# Designing a minibinder against the junction-cutting enzyme RuvC

The target is RuvC, a crossover junction endodeoxyribonuclease from Alphaproteobacteria, and the binder is a 70-residue minibinder.

Target sequence: MRLIGLDPSLTRTGWGIIDVKGRDFAFVASGAVRTNPKQTMAERLGHLDCELGKVLETHGPAEAALEQIFVNRNPRSTLALGLARGAVFVSVARRQMPVHEYAPATVKQAVTGQGNASKERVAALVRALLPKATLETHDASDALAVAICHANHARSHARLVVTGGCP

Starting binder sequence: EPEFFLSAAQVDSHIRIAENLMKQGASLDDMKFQADQLRRYAERAPDEESRRRLRSAARRLEARIRELEQ

Nothing here was measured at the bench: the structures and the effects of all the swaps are computed predictions.

## Helix 1 beside F25 and L129

The first variant carried one swap, S13V, in the binder's helix 1. It was predicted to be strongly deleterious. In the starting design, S13 sat at the edge of the target's F25 and L129 and made only slight contact with either. V13 packed against both, and the neighboring D12 also settled against the target's R23, while A8 lost its own contact there. On paper that is more contact, not less, so the listed contacts do not explain the result. The starting design remained the running best.

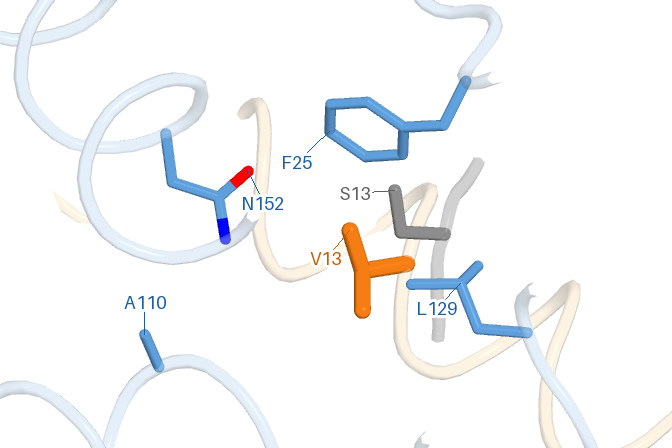
Close-up of S13V, with the old side chain in gray, the new one in orange and the target's F25, A110, L129 and N152 in blue. Here and below, any dashes link polar atoms that lie close in one sampled model; the text counts only contacts that most of the models share.

## Helix 2, from R121 to the 112–114 turn

The next variant paired D30E with Y41H, both in the binder's helix 2. The predicted effect was strongly negative. D30 had formed a salt bridge with the target's R121, and Y41 had hydrogen-bonded to the backbone of the target's T112 and G113 while packing on G113. With both swaps in place, the model gave no trustworthy placement of the binder, so the new contacts cannot be read. Histidine is smaller than tyrosine and may not fill the same space, but the two swaps came together and neither can be blamed alone. The running best did not change.

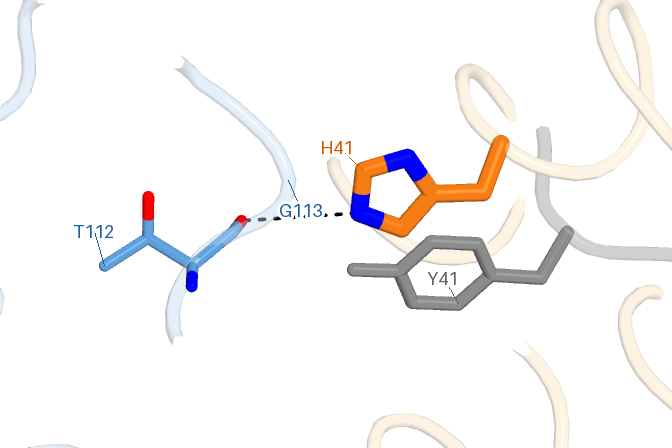
Close-up of Y41H, with the target's T112 and G113.

D29E and R40Y came next, again in helix 2 of the binder. Together they were predicted to be strongly deleterious. D29 had shared the target's R121 with D30 through a salt bridge, while R40 had only grazed the target's Q114. Glutamate keeps the negative charge but is longer, and that extra length may have suited the spot poorly. R40Y, which removes a positive charge, is just as open to suspicion. The predicted pose was again too uncertain to show what replaced the old contacts, and the running best stood.

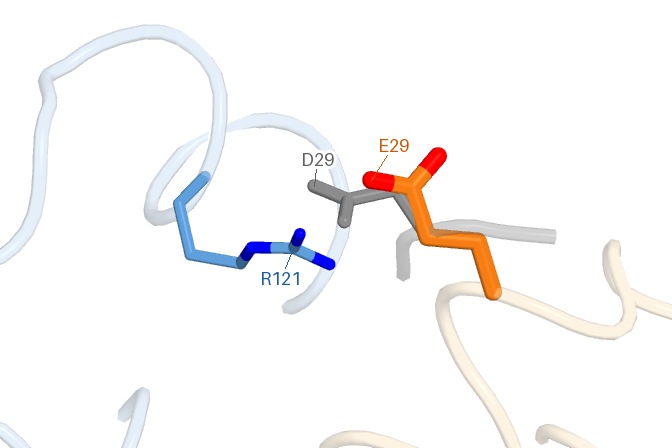
Close-up of D29E, with the target's R121.

## Helix 1 against A128

L21K changed a single residue in the binder's helix 1, and its predicted effect was strongly negative. L21 had packed on the target's A128, a small nonpolar side chain. Lysine brings a positive charge to that contact, which probably costs more than its long chain can repay. The model could not settle on a pose for this variant, so that reading rests on the contact that was there before. The starting design was kept.

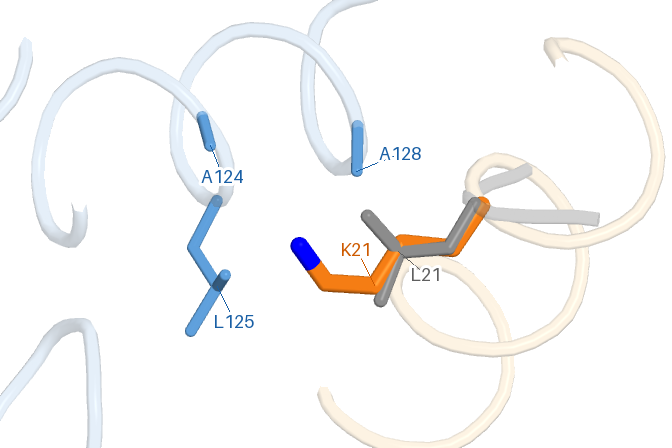
Close-up of L21K laid onto the earlier design's pose, with the target's A124, L125 and A128.

## Helix 2 at Q114 and R121

In the next variant, Q37S shortened a polar side chain in helix 2 of the binder. It, too, was predicted to be strongly deleterious. Q37 had hydrogen-bonded to the target's Q114 and packed against it. S37 managed only faint contact with Q114 and T112, most likely because serine is too short to fill the gap. Elsewhere, A8 and A9 on helix 1 lost their packing on the target's R23. The running best stayed as it was.

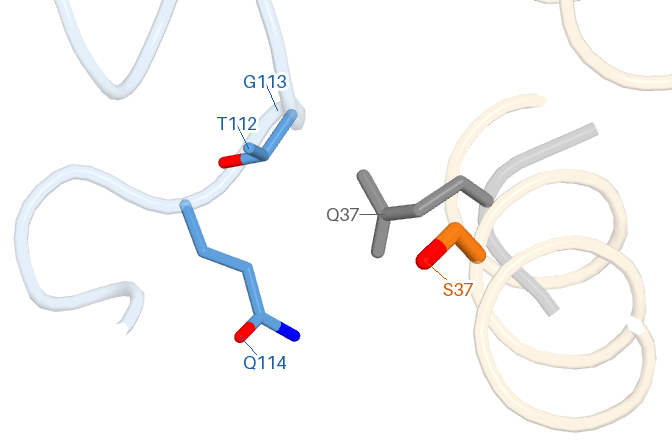
Close-up of Q37S, with the target's T112, G113 and Q114.

D29I returned to the residue facing R121, this time on its own. The prediction was again strongly deleterious. Isoleucine has no charge and no polar group, so it cannot replace the salt bridge that D29 made with the target's arginine, and that loss is the likeliest cause. No dependable pose emerged to show where I29 would go. D29 stayed in the running best.

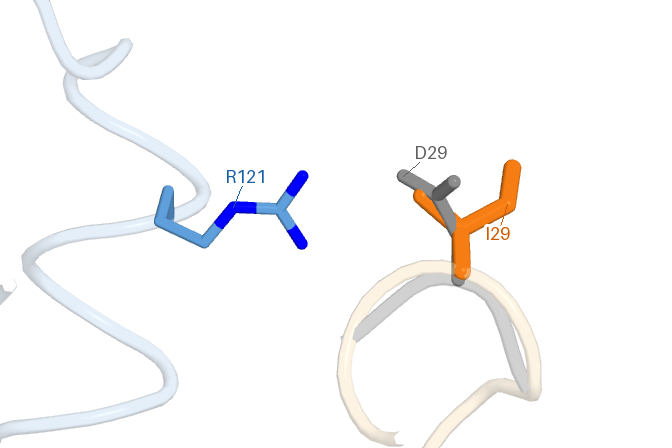
Close-up of D29I laid onto the earlier design's pose, with the target's R121.

The following variant joined Q10R on helix 1 to Q34M on helix 2. It was predicted to be deleterious, though less severely than the variants before it. Neither position had done much: Q10 brushed the target's N152 and Q34 brushed its L125. R10 spread its light contact to Q109, A110 and N152, and M34 stayed about where Q34 had been. The larger changes were elsewhere. D12 gained packing on R23 and R16 gained packing on L129, but A9 let go of R23 and Y41 lost its hydrogen bonds to the backbone of T112 and G113. Those lost bonds may account for the drop, though the pair cannot be separated. Neither swap was carried forward.

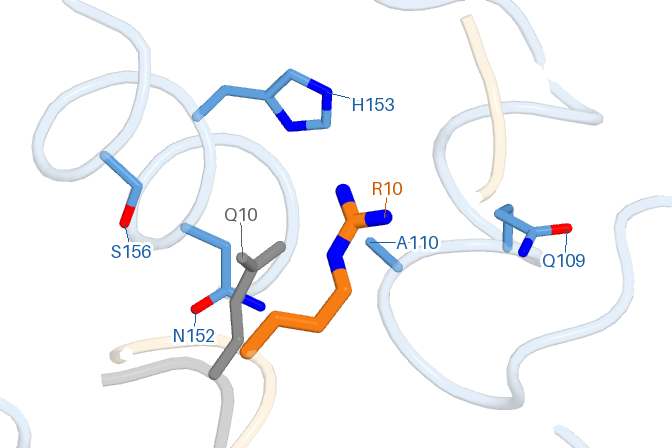
Close-up of Q10R, with the target's Q109, A110, N152, H153 and S156.

## Along helix 1, from D24 to R127

F5H and R16N were tried together, the first in the loop before helix 1 and the second on the helix itself. Their joint effect was predicted to be strongly negative. F5 had no lasting contact with the target, whereas R16 formed a salt bridge with the target's D24. Asparagine is shorter and uncharged, so it cannot make that salt bridge, which is a plausible reason for the result. F5H may still have contributed, perhaps within the binder itself, and the uncertain pose does not settle the matter. Both original residues remained.

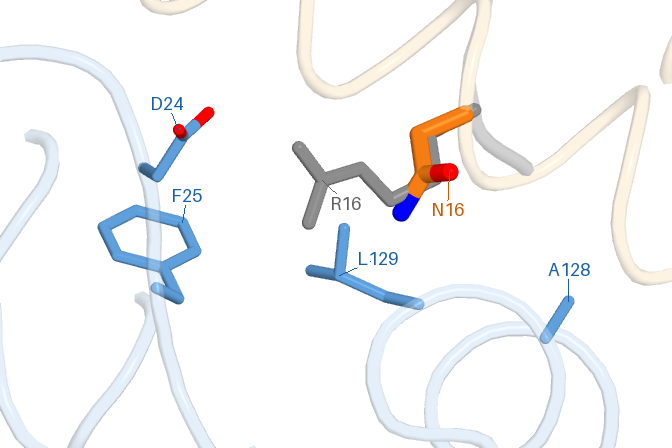
Close-up of R16N laid onto the earlier design's pose, with the target's D24, F25, A128 and L129.

I17F swapped one nonpolar residue for a larger, aromatic one on helix 1. The model predicted it to be strongly deleterious. I17 had packed on the target's A128 and L129. Phenylalanine is just as greasy, so polarity is not the issue; its bulk probably is, in a place that isoleucine already filled. The predicted pose was not firm enough to test the idea, and I17 was retained.

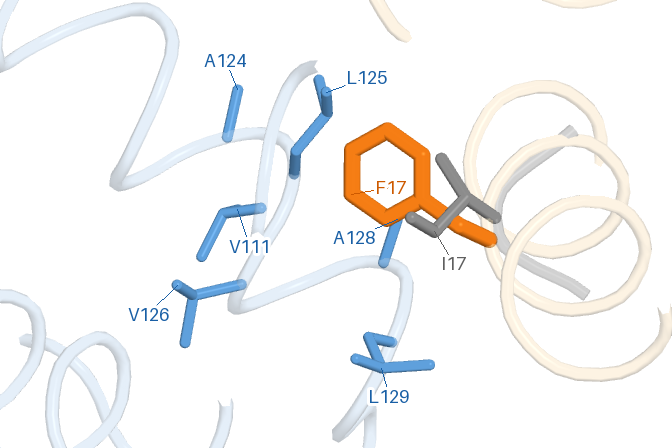
Close-up of I17F laid onto the earlier design's pose, with the target's V111, A124, L125, V126, A128 and L129.

F5M and L21N formed the next pair, one in the leading loop and one on helix 1. The prediction was strongly deleterious once more. F5 had no steady partner on the target, while L21 packed on A128. Asparagine puts a polar group where leucine had been nonpolar, which may have weakened that contact. The pairing with F5M leaves the blame shared, and no convincing pose was available. The running best was unchanged.

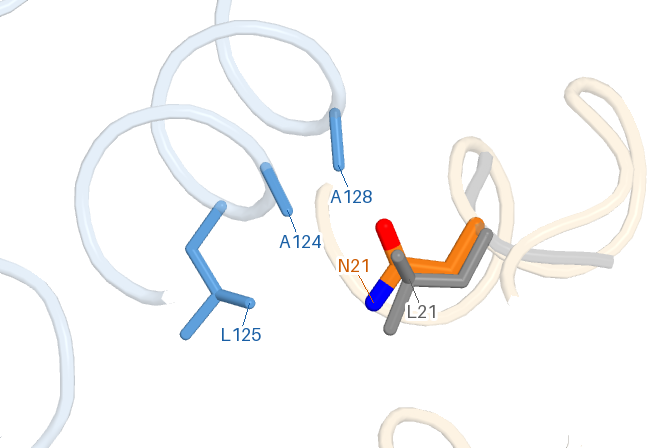
Close-up of L21N laid onto the earlier design's pose, with the target's A124, L125 and A128.

P2G, near the binder's start, was then combined with Q24H, toward the end of helix 1. This variant was also predicted to be strongly deleterious. Residue 2 had no steady contact with the target before or after. Q24 had hydrogen-bonded to the backbone of the target's R127, and H24 packed on P131 instead. Losing that hydrogen bond could be the main cost, but P2G was present too and cannot be cleared. The starting design was still the running best.

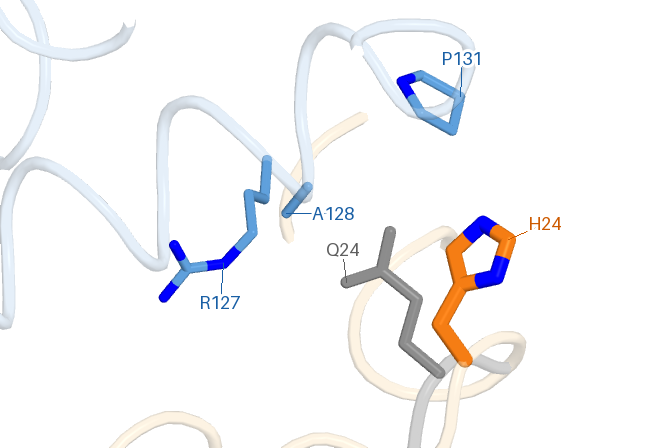
Close-up of Q24H, with the target's R127, A128 and P131.

## The first turns of helix 1, around R23

A8H and A9L changed two neighboring alanines at the start of helix 1. Together they were predicted to be beneficial, and both were carried forward into a new running best. Each alanine had packed on the target's R23. H8 kept that contact, while L9 reached across V20, R23, D24, F25 and R155. Nearby, Q10 now packed on N152, D12 on R23 and S13 on F25. Leucine's larger nonpolar side chain offers an obvious reason for the wider contact, but no variant tested the two swaps separately, so the gain belongs to the pair.

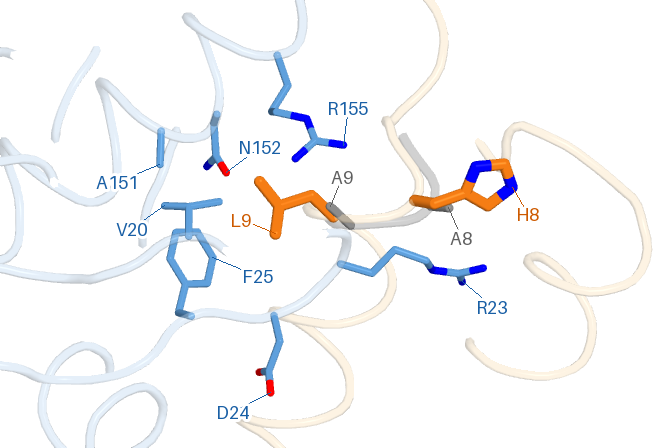
Close-up of A9L and A8H, with the target's V20, R23, D24, F25, A151, N152 and R155.

S7T, one residue before that pair, was the next swap. It was predicted to be neutral. S7 had no steady contact with the target, and T7 packed on S156. Threonine adds only one methyl group, so the new contact is probably too small to matter. The running best kept S7.

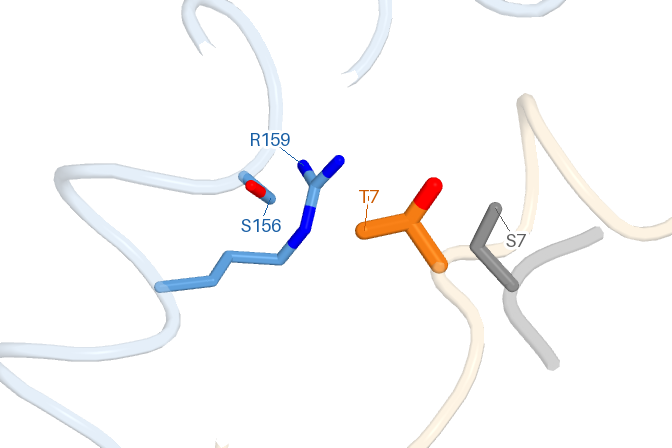
Close-up of S7T, with the target's S156 and R159.

## A helix 2 residue off the interface

M31V lies on the binder's helix 2, away from the target. Its predicted effect was strongly negative. M31 had no steady contact with the target, so no lost contact accounts for the result. Valine is smaller than methionine, and the damage may lie in how the binder packs against itself, though nothing listed confirms it. The variant had no reliable predicted pose, and M31 was kept.

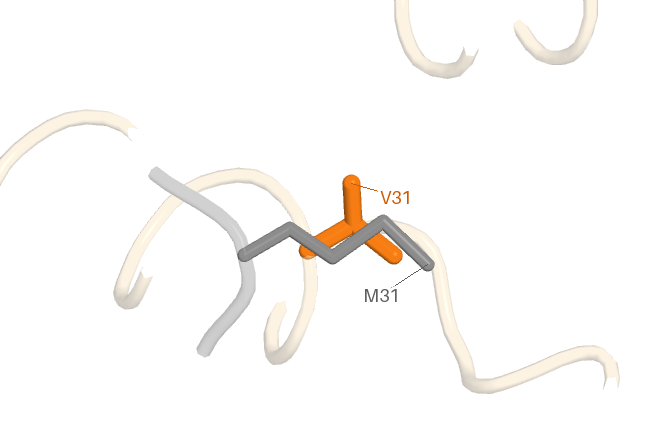
Close-up of M31V, where no target residue is close enough to be drawn.

## Helix 1 from R23 to I148

S13M came back to position 13, now with H8 and L9 in place. It was predicted to be beneficial and became the running best. S13 had been packing on the target's F25 and L129; M13 kept both and added I148. The longer nonpolar side chain probably covers more of this greasy patch. There was some cost, since L9 lost its packing on D24 and I17 lost its packing on A128. V13 had touched F25 and L129 as well, but not I148, and it was tested before H8 and L9 were present.

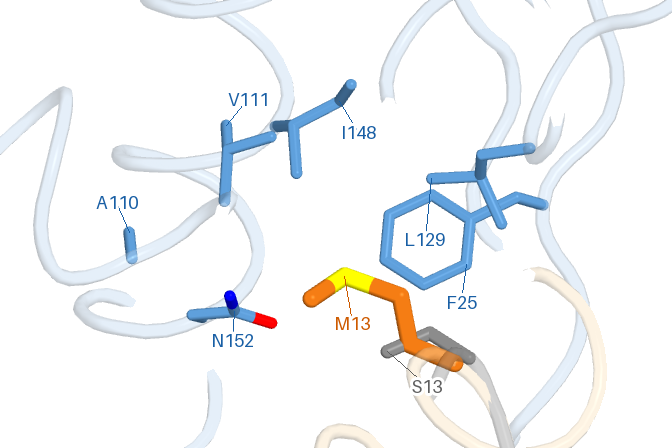
Close-up of S13M, with the target's F25, A110, V111, L129, I148 and N152.

D12E lengthened an acidic side chain on helix 1 while keeping its charge. The predicted effect was neutral. Both D12 and E12 packed on the target's R23 and formed a salt bridge with it, which fits the lack of change. Around them, L9 gained packing on A151, while R16 traded its salt bridge with D24 for packing on F25. D12 remained in the running best.

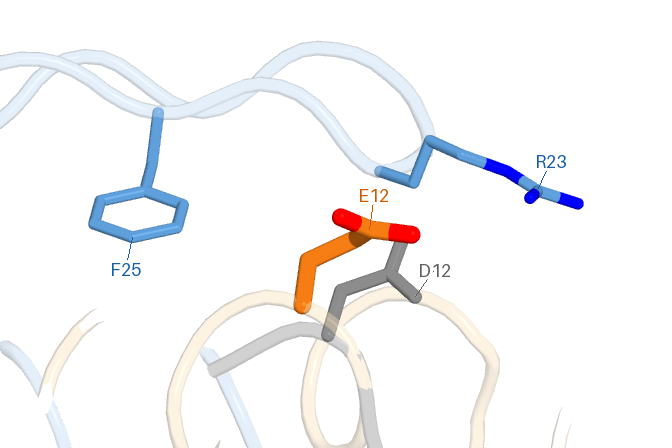
Close-up of D12E, with the target's R23 and F25.

## Back to R121

D29S tested position 29 again, against the improved helix 1. It came out as neutral. The salt bridge from D29 to the target's R121 disappeared, but S29 hydrogen-bonded to R121 through both its side chain and its backbone. A small polar residue can apparently stand in for the charge here, which isoleucine could not do. The aspartate was kept.

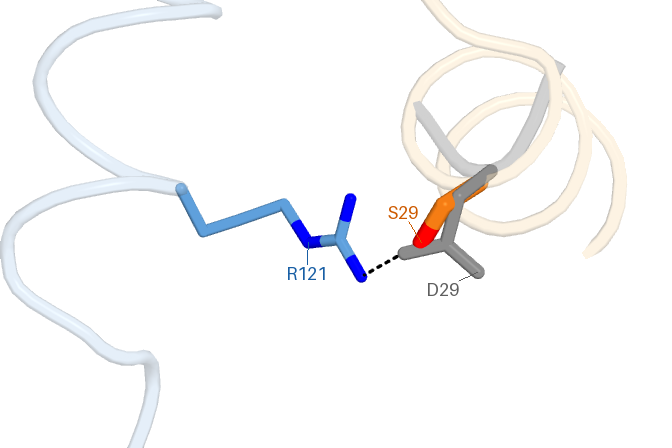
Close-up of D29S, with the target's R121.

## Helix 1 facing A110

H14Y placed a larger aromatic residue on helix 1 of the binder. Its effect was predicted to be neutral. H14 had only skimmed the target's A110 and V111, whereas Y14 hydrogen-bonded to the backbone of A110. In the same model, M13 lost its packing on I148, so a gain and a loss may have cancelled out. H14 stayed.

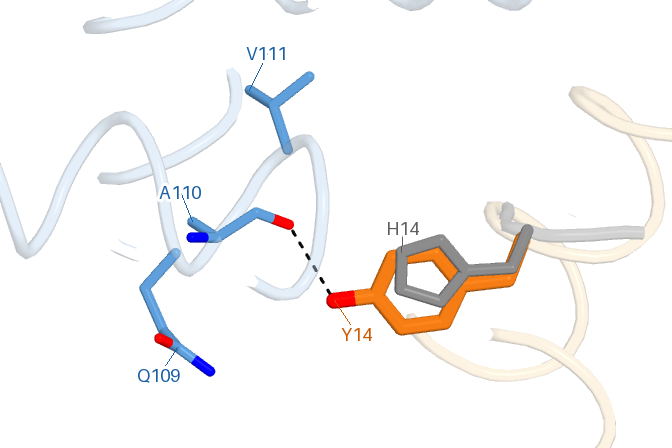
Close-up of H14Y, with the target's Q109, A110 and V111.

## The final design

The overall best is the running best with A8H, A9L and S13M, and it is predicted to be strongly improved over the start.

Final binder sequence: EPEFFLSHLQVDMHIRIAENLMKQGASLDDMKFQADQLRRYAERAPDEESRRRLRSAARRLEARIRELEQ

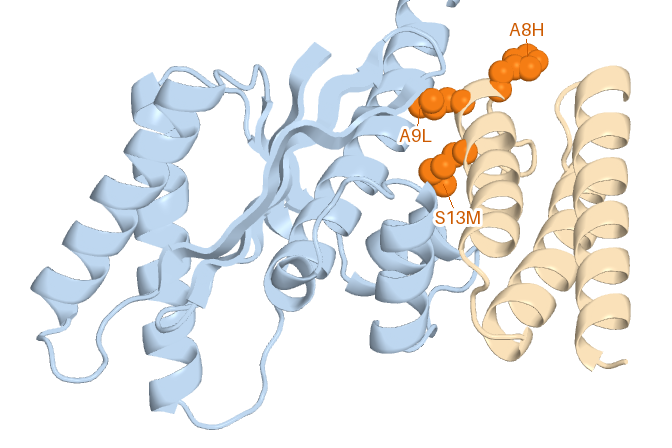
The whole final complex, with the target in pale blue, the binder in pale orange and the side chains that differ from the start as orange spheres.

## What this target wants from a binder

The predictions favor a helix 1 with a nonpolar face and charged residues near its start. Leucine at 9, alongside histidine at 8, and methionine at 13 reach the target's R23, F25, L129 and I148. Valine at 13 was disfavored, though in the earlier background. Position 17 favors isoleucine over bulkier phenylalanine, and position 21 favors leucine: lysine failed there alone, and asparagine failed alongside another swap.

The target's arginines call for acidic or polar partners. At 12, either acid appears to serve R23. At 29, aspartate or serine can engage R121, while isoleucine is best avoided; glutamate was tried only with R40Y, so its own effect is unknown. R16 pairs with D24, but that salt bridge disappeared in the neutral D12E variant, so it may not be decisive by itself.

Around the 112–114 turn, glutamine at 37 is favored over the shorter serine. Y41 and Q24 both hydrogen-bond to the target's backbone and look worth keeping, although each was changed only alongside another residue. Away from the interface, M31 also seems to matter, for reasons the contacts do not reveal. Positions 7 and 14 look tolerant of the swaps tried. One question remains open: the binder's R53 still sits near the target's R23, two like charges that no variant addressed.